Scientist: The target is a BrnT family toxin from Sphaerochaeta: MYTWDPEKSKKNKKKHGFSFEDIADVFDDPNLLDWADWEHSTLEETRYQCIGRHGIYLVIMIAYTDRNGVIRIISAREASPREKKAYYEYEEKRR

The starting antibody Fv, numbered sequentially along each chain, is: VH: QVQLVQSGAEVKKPGASVKVSCKASGYTIDTHELNWVRQAPGQGLEWMGLINALMGQTNYAQKLQGRVTMTTDTSTSTAYMELRSLRSDDTAVYYCARYTYLQPYAYWGQGTLVTVSS VL: DIQMTQSPSSLSASVGDRVTITCKASQNINSHLGWYQQKPGKAPKRLIYSASKLDSGVPSRFSGSGSGTEFTLTISNLQPEDFATYYCQQTYKLPLTFGQGTKLEIK

The two are predicted to dock like this:
């Protein structure tokens, strides 16, 4: 189950071409890479990041948090070249 | 298949250093957060720190800050944990562990016994 | 730091029994808790992640529940291979911390 700020989702669509609704299926990627963002978790809430596929061609990095067992999407962008390389290498080795 | 294979047992004197290796097969070592955990004889598990080479992130337990260094070598798919200025209470089995927060996959190395005695 | 307190510290049970181990966090950790099994001379094995989700290859007789500060590992229909030490671990904030462990012994 996912939640988000609707205004941030709309801004994300303008900036990156997809809303949080559009890419929430990234969390269903069996090859998802995920980790805690400990450096930026100095607030009352721990932040996490993941990288996964949306469709055939997009690899998306999502920043999110967990509120009472519900994932809250904070931001989403296309993965950087370095992040994509790591994702593709991981995907290839799982074959 | 994912495997983490650690270097062999070591016997050290107080004041020395130890460098434990953790070789990954079945994936590239720097695609996942890698944790180091130790266990003194007859005691519980103690988190030492973590490294995420993809994100450039390294975090150490405060009690070990200044004595520990965690690194990776992508070309050999190997992680290293170096502990310096060893004391007798550093005697423990040292584990590397890869686990995720959203996926059902966790892998641990077999452990490396480090004995510190005079 | 977040302290994790397990209870009981040890218990005895028979094959076929149902046992419950609890873990308390000193502050809210939402659902960021794992359960581990460790046998003598072996590395820990994760059983449960995110408080209630079963790790890969773990039998369904293991289940986890709870959120916030109180968590429970339940083992139904105990098997001979389940006699081990169990640890909880919070993964919400650094430093990551483990409970003291619960030793499950055969009666």
């Amino acid at each position: 189950m996912y939640t988000w700020d609707p205004e941030k989702s709309k801004k994300n669509k303008k900036k990156h071409g997809f809303s949080f609704e559009d890419i929430a299926d990234v969390f269903d990627d069996p090859n998802l890479l995920d980790w805690a963002d400990w450096e930026h978790s100095t607030l009352e809430e721990t932040r996490y990041q993941c990288i996964g596929r949306h469709g055939i061609y997009l690899v998306i990095m999502i920043a999110y948090t967990d509120r009472n067992g519900v994932i809250r999407i904070i931001s989403a962008r296309e993965a950087s070249p370095r992040e994509k390389k790591a994702y593709y290498e991981y995907e290839e080795k799982r074959r | 298949q994912v495997q983490l294979v650690q270097s062999g047992a070591e016997v050290k004197k107080p004041g020395a250093s130890v460098k434990v290796s953790c070789k990954a097969s079945g994936y590239t070592i720097d695609t996942h957060e890698l944790n180091w955990v130790r266990q003194a004889p007859g005691q519980g598990l103690e988190w030492m720190g973590l490294i995420n080479a993809l994100m450039g992130q390294t975090n150490y337990a405060q009690k070990l800050q200044g004595r520990v260094t965690m690194t990776t070598d992508t070309s050999t798919s190997t992680a290293y944990m170096e502990l310096r200025s060893l004391r007798s209470d550093d005697t423990a089995v040292y584990y590397c562990a890869r686990y995720t927060y959203l996926q059902p996959y966790a892998y641990w190395g077999q452990g490396t016994l480090v004995t510190v005695s005079s | 730091d977040i302290q994790m307190t397990q209870s009981p510290s040890s218990l005895s049970a028979s094959v076929g029994d149902r046992v419950t181990i609890t873990c308390k966090a000193s502050q809210n950790i939402n659902s960021h808790l794992g359960w581990y099994q460790q046998k003598p001379g072996k590395a820990p094995k994760r059983l449960i992640y995110s408080a209630s989700k079963l790790d890969s290859g773990v039998p369904s007789r293991f289940s986890g529940s709870g959120s916030g500060t109180e968590f429970t590992l339940t083992i139904s229909n105990l098997q001979p291979e389940d006699f081990a030490t169990y640890y909880c671990q919070q993964t919400y904030k650094l430093p990551l911390t483990f409970g003291q462990g619960t030793k499950l012994e055969i009666k």

All structures and binding effects here are computed, and only experiments could confirm them.

What happens in the first trial, VH T28V/M55S/R98S?

Colleague: Predicted affinity decreases sharply. VH M55 lies against target W35 and E83, which the short serine no longer reaches, and VH L54 loses target A86. VH V28 settles against target E89, while VH S98 gives up a faint touch on target Y90. Lost packing may contribute, but the three effects can't be separated.

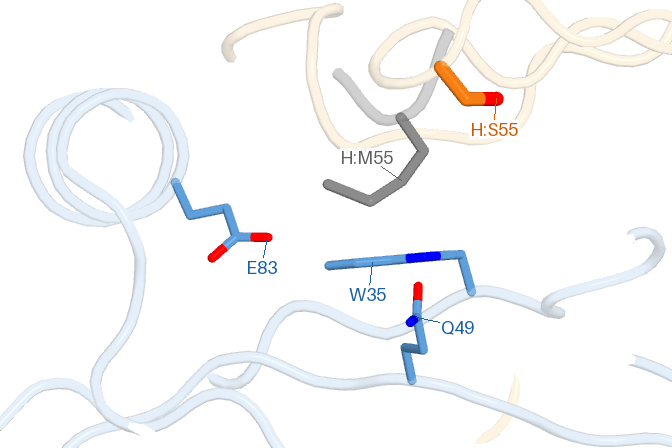
VH M55S near target W35, Q49 and E83, with the old side chain gray, the new one orange and target residues blue. Here and below, any dashes link polar atoms that lie close in one sampled model; the description keeps to bonds found in a majority of the models.

Scientist: And VH Y27A/H32D/Y101F?

Colleague: Predicted affinity is essentially unchanged, so the template stays. In CDR-H3, VH F101 keeps the tyrosine's backbone hydrogen bond to target D34 and its contact with Y48, adding W35, so the hydroxyl seems dispensable. VH A27 still meets target Y90. VH D32 only grazes that ring, but VH Y105 gains a hydrogen bond to it.

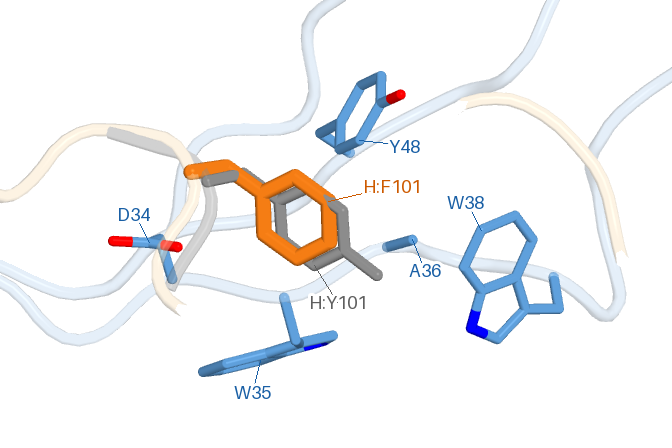
VH Y101F with target D34, W35, A36, W38 and Y48.

Scientist: What about VH T31W alone?

Colleague: It is predicted to bind worse. The threonine in CDR-H1 rests against target L33 and A86. Tryptophan leaves L33 and spreads along the helix from A86 to K93, while VH L102 loses its packing and backbone hydrogen bond with target D34. The bulky ring may shift how the antibody sits.

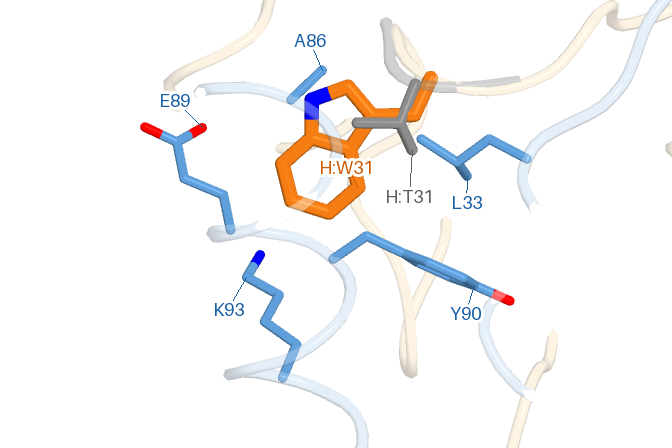
VH T31W with target L33, A86, E89, Y90 and K93.

Scientist: Next is VH L54Y/Q103F with VL T91W.

Colleague: Predicted affinity decreases greatly, and the complex can't be placed reliably. In the template, VH L54 meets target R82 and A86, VH Q103 meets target L32, and VL T91 skims target W38 and Y48. Three larger aromatics could crowd the interface, but there are no trustworthy new contacts to check.

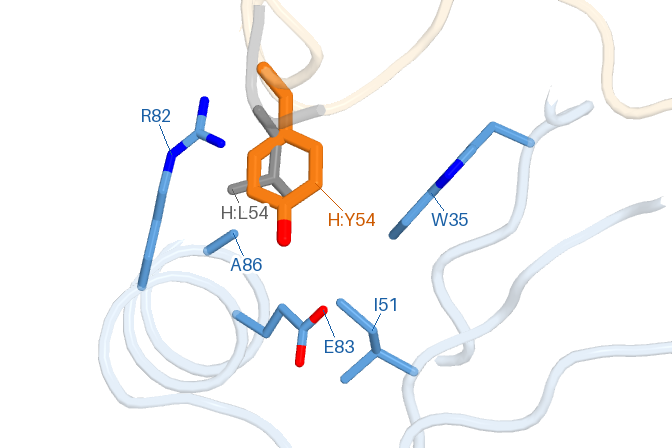
VH L54Y with target W35, I51, R82, E83 and A86.

Scientist: How does VH T28N fare?

Colleague: It is predicted to bind about as well as the template, and isn't kept. Threonine only brushes target E89 and K93, whereas asparagine hydrogen-bonds to E89. At the interface's edge, that bond may merely replace one with water.

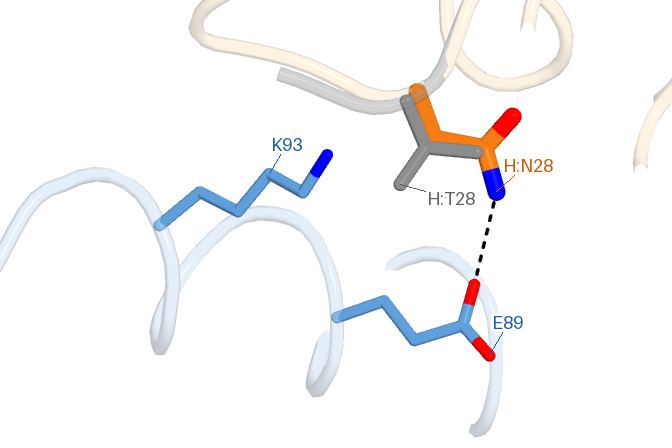
VH T28N with target E89 and K93.

Scientist: And VH Q103I with VL Y92F/K93N?

Colleague: Predicted affinity increases, making this the template. VH I103 keeps target L32 and adds D34. In CDR-L3, VL F92 trades tyrosine's hydrogen bond to the target E44 backbone for packing against E44 and E45, retaining its backbone bond to T46. VL N93 hydrogen-bonds to the target T42 backbone and contacts L43, where lysine made only glancing contact.

Meanwhile, VH L102 shifts from target L32 and D34 toward Y48 and D66, and VH Y101 loses its bond to D34. A closer fit to the target loop may help, though no single substitution can take the credit.

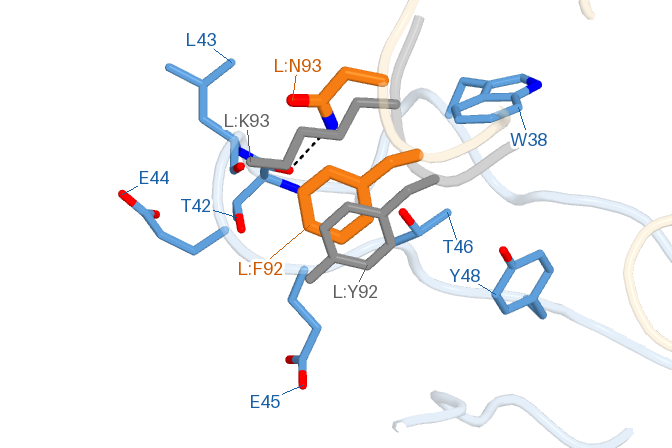
VL Y92F/K93N with target W38, T42, L43, E44, E45, T46 and Y48.

Scientist: What does VL N30D do?

Colleague: The design is predicted to bind better and becomes the template. Both side chains in CDR-L1 only skim target R67 and N68, with aspartate also near D66. Attraction to the positive R67 is plausible, but these contacts don't establish the cause.

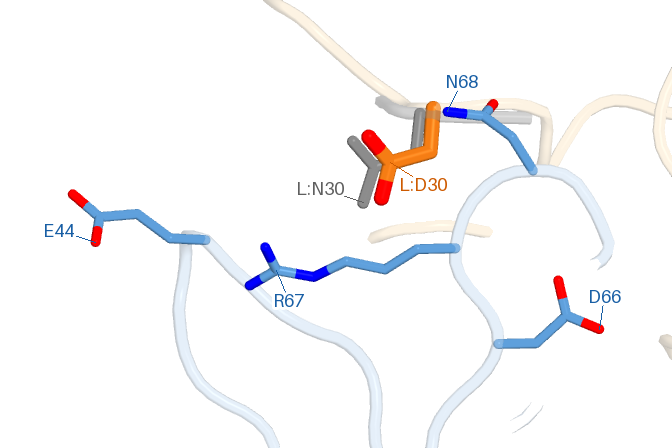
VL N30D with target E44, D66, R67 and N68.

Scientist: Then VH L102E with VL D30S/F92I?

Colleague: There is a large decrease in predicted affinity. VH L102 nestles against target Y48, Y64 and D66. Glutamate hydrogen-bonds to Y48, but loses Y64 and puts a negative charge beside D66, which probably repels it. VL S30 also removes the charge near target R67, and VL I92 loses target E44 and E45, so the cost may be shared.

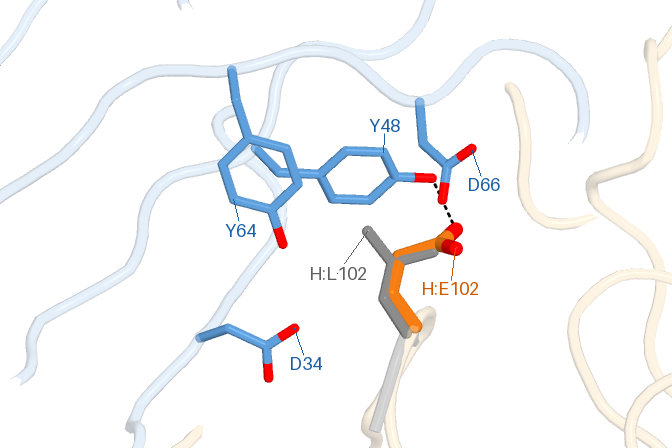
VH L102E with target D34, Y48, Y64 and D66.

Scientist: What about VH T28N on the current template?

Colleague: Again, predicted affinity holds level, and the template stays. Asparagine makes the same hydrogen bond to target E89 in place of threonine's faint contacts, suggesting that this bond is worth little.

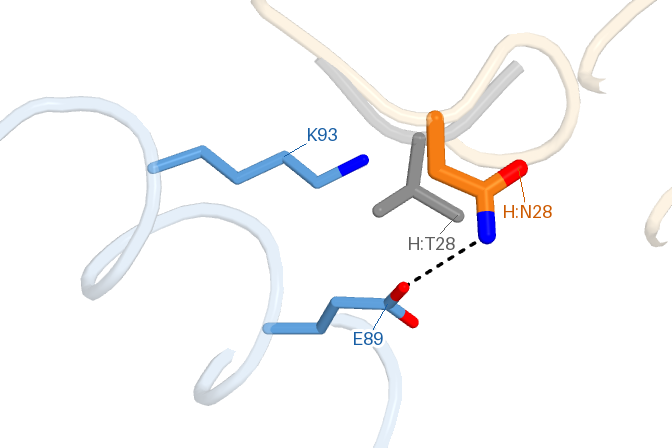
VH T28N beside target E89 and K93.

Scientist: And VH Y27L/L54G/Y105R?

Colleague: Predicted affinity hardly moves, so these aren't kept. VH L27 loosens contact with target Y90, VH G54 gives up leucine's packing against target R82, E83 and A86, and VH R105 approaches the like-charged target R94. A new salt bridge from VH D30 to target R82 may compensate. The leucine at VH 54 appears replaceable, at least in this combination.

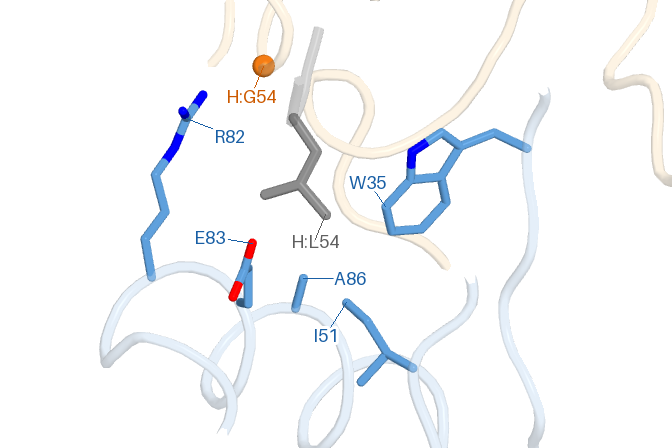
VH L54G with target W35, I51, R82, E83 and A86.

Scientist: How about VH T31N/L54Y with VL S31G?

Colleague: This is predicted to bind much worse. VH Y54 contacts target W35 and hydrogen-bonds to E83, but both it and VH A53 lose their backbone bonds to target R82. VH N31 keeps target A86 and loses L33, while VL G31 preserves the backbone bond to target N68. The tyrosine may displace CDR-H2, though its effect isn't isolated.

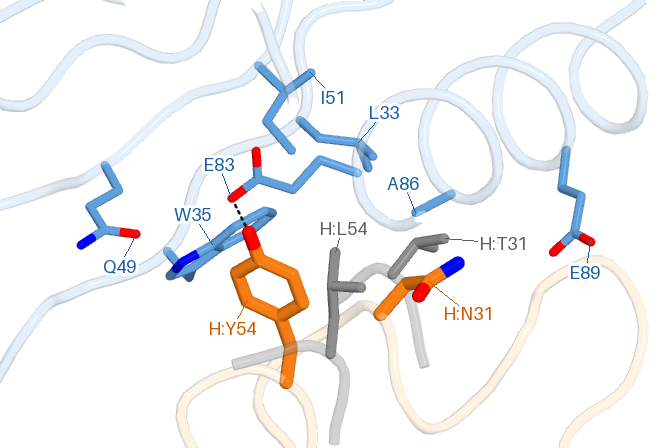
VH T31N/L54Y with target L33, W35, Q49, I51, E83, A86 and E89.

Scientist: What comes of VH L54E/T100K with VL L94T?

Colleague: Predicted affinity decreases steeply, with no dependable arrangement of the complex. In the template, VH L54 lies against target E83, VH T100 grazes target D34, and VL L94 rests on target W38. Adding a negative charge near E83 or shrinking a nonpolar partner of W38 could hurt, but that is conjecture.

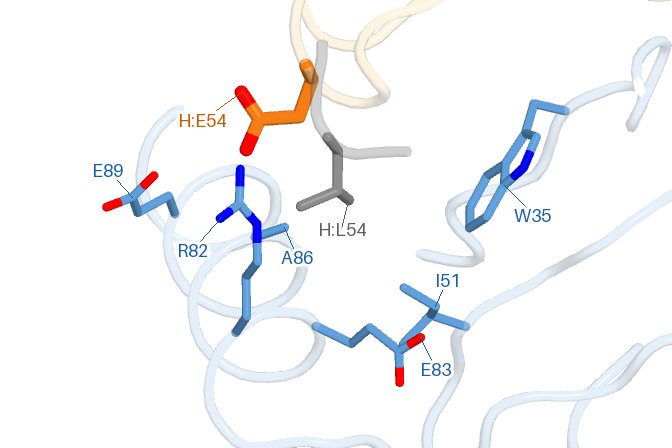
VH L54E with target W35, I51, R82, E83, A86 and E89.

Scientist: And VH T28K/L54Q/M55W?

Colleague: The variant is predicted to bind far worse. VH K28 forms a salt bridge with target E89, and VH W55 extends beyond methionine's contact with target W35 to I51, R82 and E83. However, VH Q54 loses packing against target R82 and E83, VH A53 loses its bond to R82, and VH T31 leaves target L33 and A86. The new contacts may come at the expense of the existing fit.

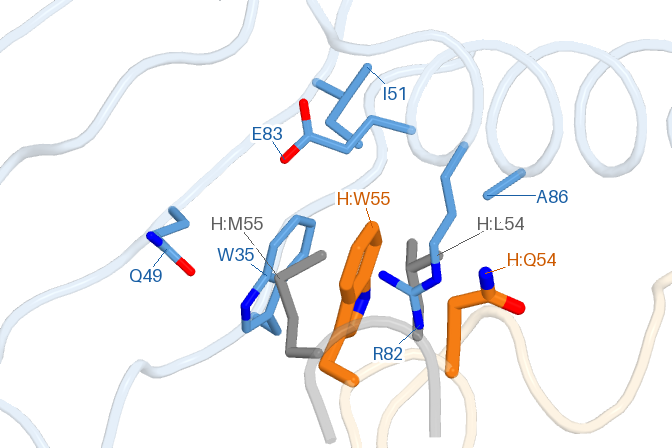
VH L54Q/M55W with target W35, Q49, I51, R82, E83 and A86.

Scientist: What about VH G56D/I103R with VL H32A?

Colleague: Predicted affinity increases, and all three enter the template. VH D56 forms a salt bridge with target R82, where glycine had no lasting contact. VH R103 keeps isoleucine's packing against target L32 and D34 and adds a salt bridge to D34. VL A32 gives up histidine's hydrogen bonds to target Y48 and the D66 backbone. The charge pairs plausibly outweigh that loss, but their separate contributions are unknown.

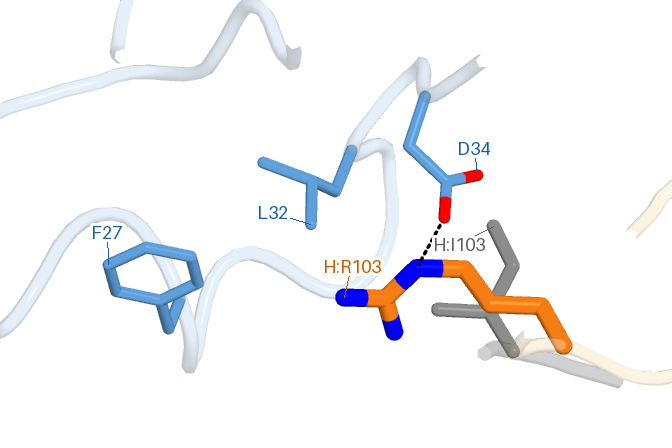
VH I103R with target F27, L32 and D34.

Scientist: And VH T28I/N52W with VL D30G?

Colleague: Predicted affinity decreases substantially. VH I28 and VH W52 turn faint contacts into packing, against target E89 and K93 and against target W35, respectively. But VL G30 removes the salt bridge that aspartate makes with target R67 in this template, and VH L54 loses target E83. Either the lost charge or crowding in CDR-H2 could be responsible.

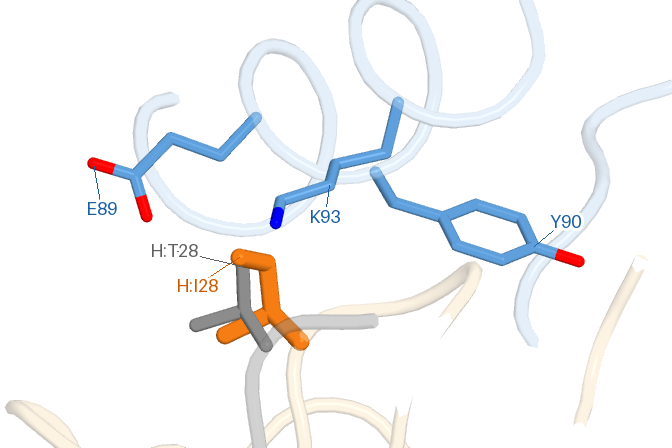
VH T28I with target E89, Y90 and K93.

Scientist: Which design is best overall?

Colleague: The one carrying VH G56D/Q103R and VL N30D/H32A/Y92F/K93N. It is predicted to bind far better than the start, with a confidently modelled interface: VH: QVQLVQSGAEVKKPGASVKVSCKASGYTIDTHELNWVRQAPGQGLEWMGLINALMDQTNYAQKLQGRVTMTTDTSTSTAYMELRSLRSDDTAVYYCARYTYLRPYAYWGQGTLVTVSS VL: DIQMTQSPSSLSASVGDRVTITCKASQNIDSALGWYQQKPGKAPKRLIYSASKLDSGVPSRFSGSGSGTEFTLTISNLQPEDFATYYCQQTFNLPLTFGQGTKLEIK

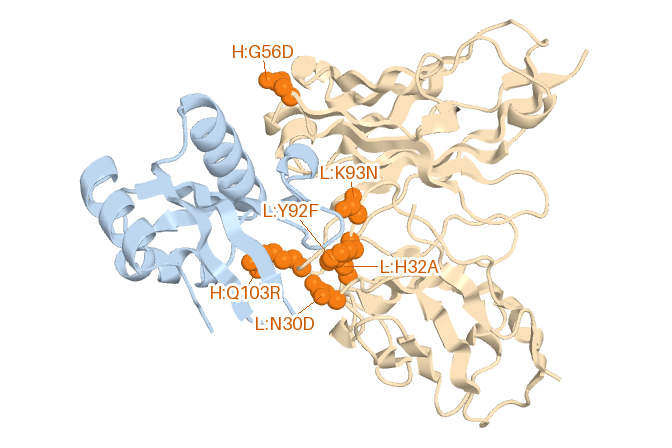
The whole final complex, with the target pale blue, the binder pale orange and side chains that differ from the start as orange spheres.

Scientist: So what does this target want from a binder?

Colleague: The predictions favor a nonpolar center ringed by matched charges. VH L50, VH Y101, VL L94 and VL L96 surround target W38, while VH L102 meets target Y48 and Y64, and VH L54 and M55 cover target W35. Around them, VL D30 pairs with target R67, VH D56 with target R82, and VH R103 with target D34. VL F92 and N93 fit the target loop from T42 to T46. Among the retained substitutions, only VL N30D shows its predicted benefit alone.

The predictions also favor a compact residue at VH 31. With less certainty, since these changes come in groups, they argue against bulkier residues at VH 52, 54 and 55, serine at VH 55, acids at VH 54 or 102, and removing the charge at VL 30. An extra hydrogen bond from VH 28 to target E89 brings no predicted gain, so judge a new contact by whether the surrounding fit improves with it.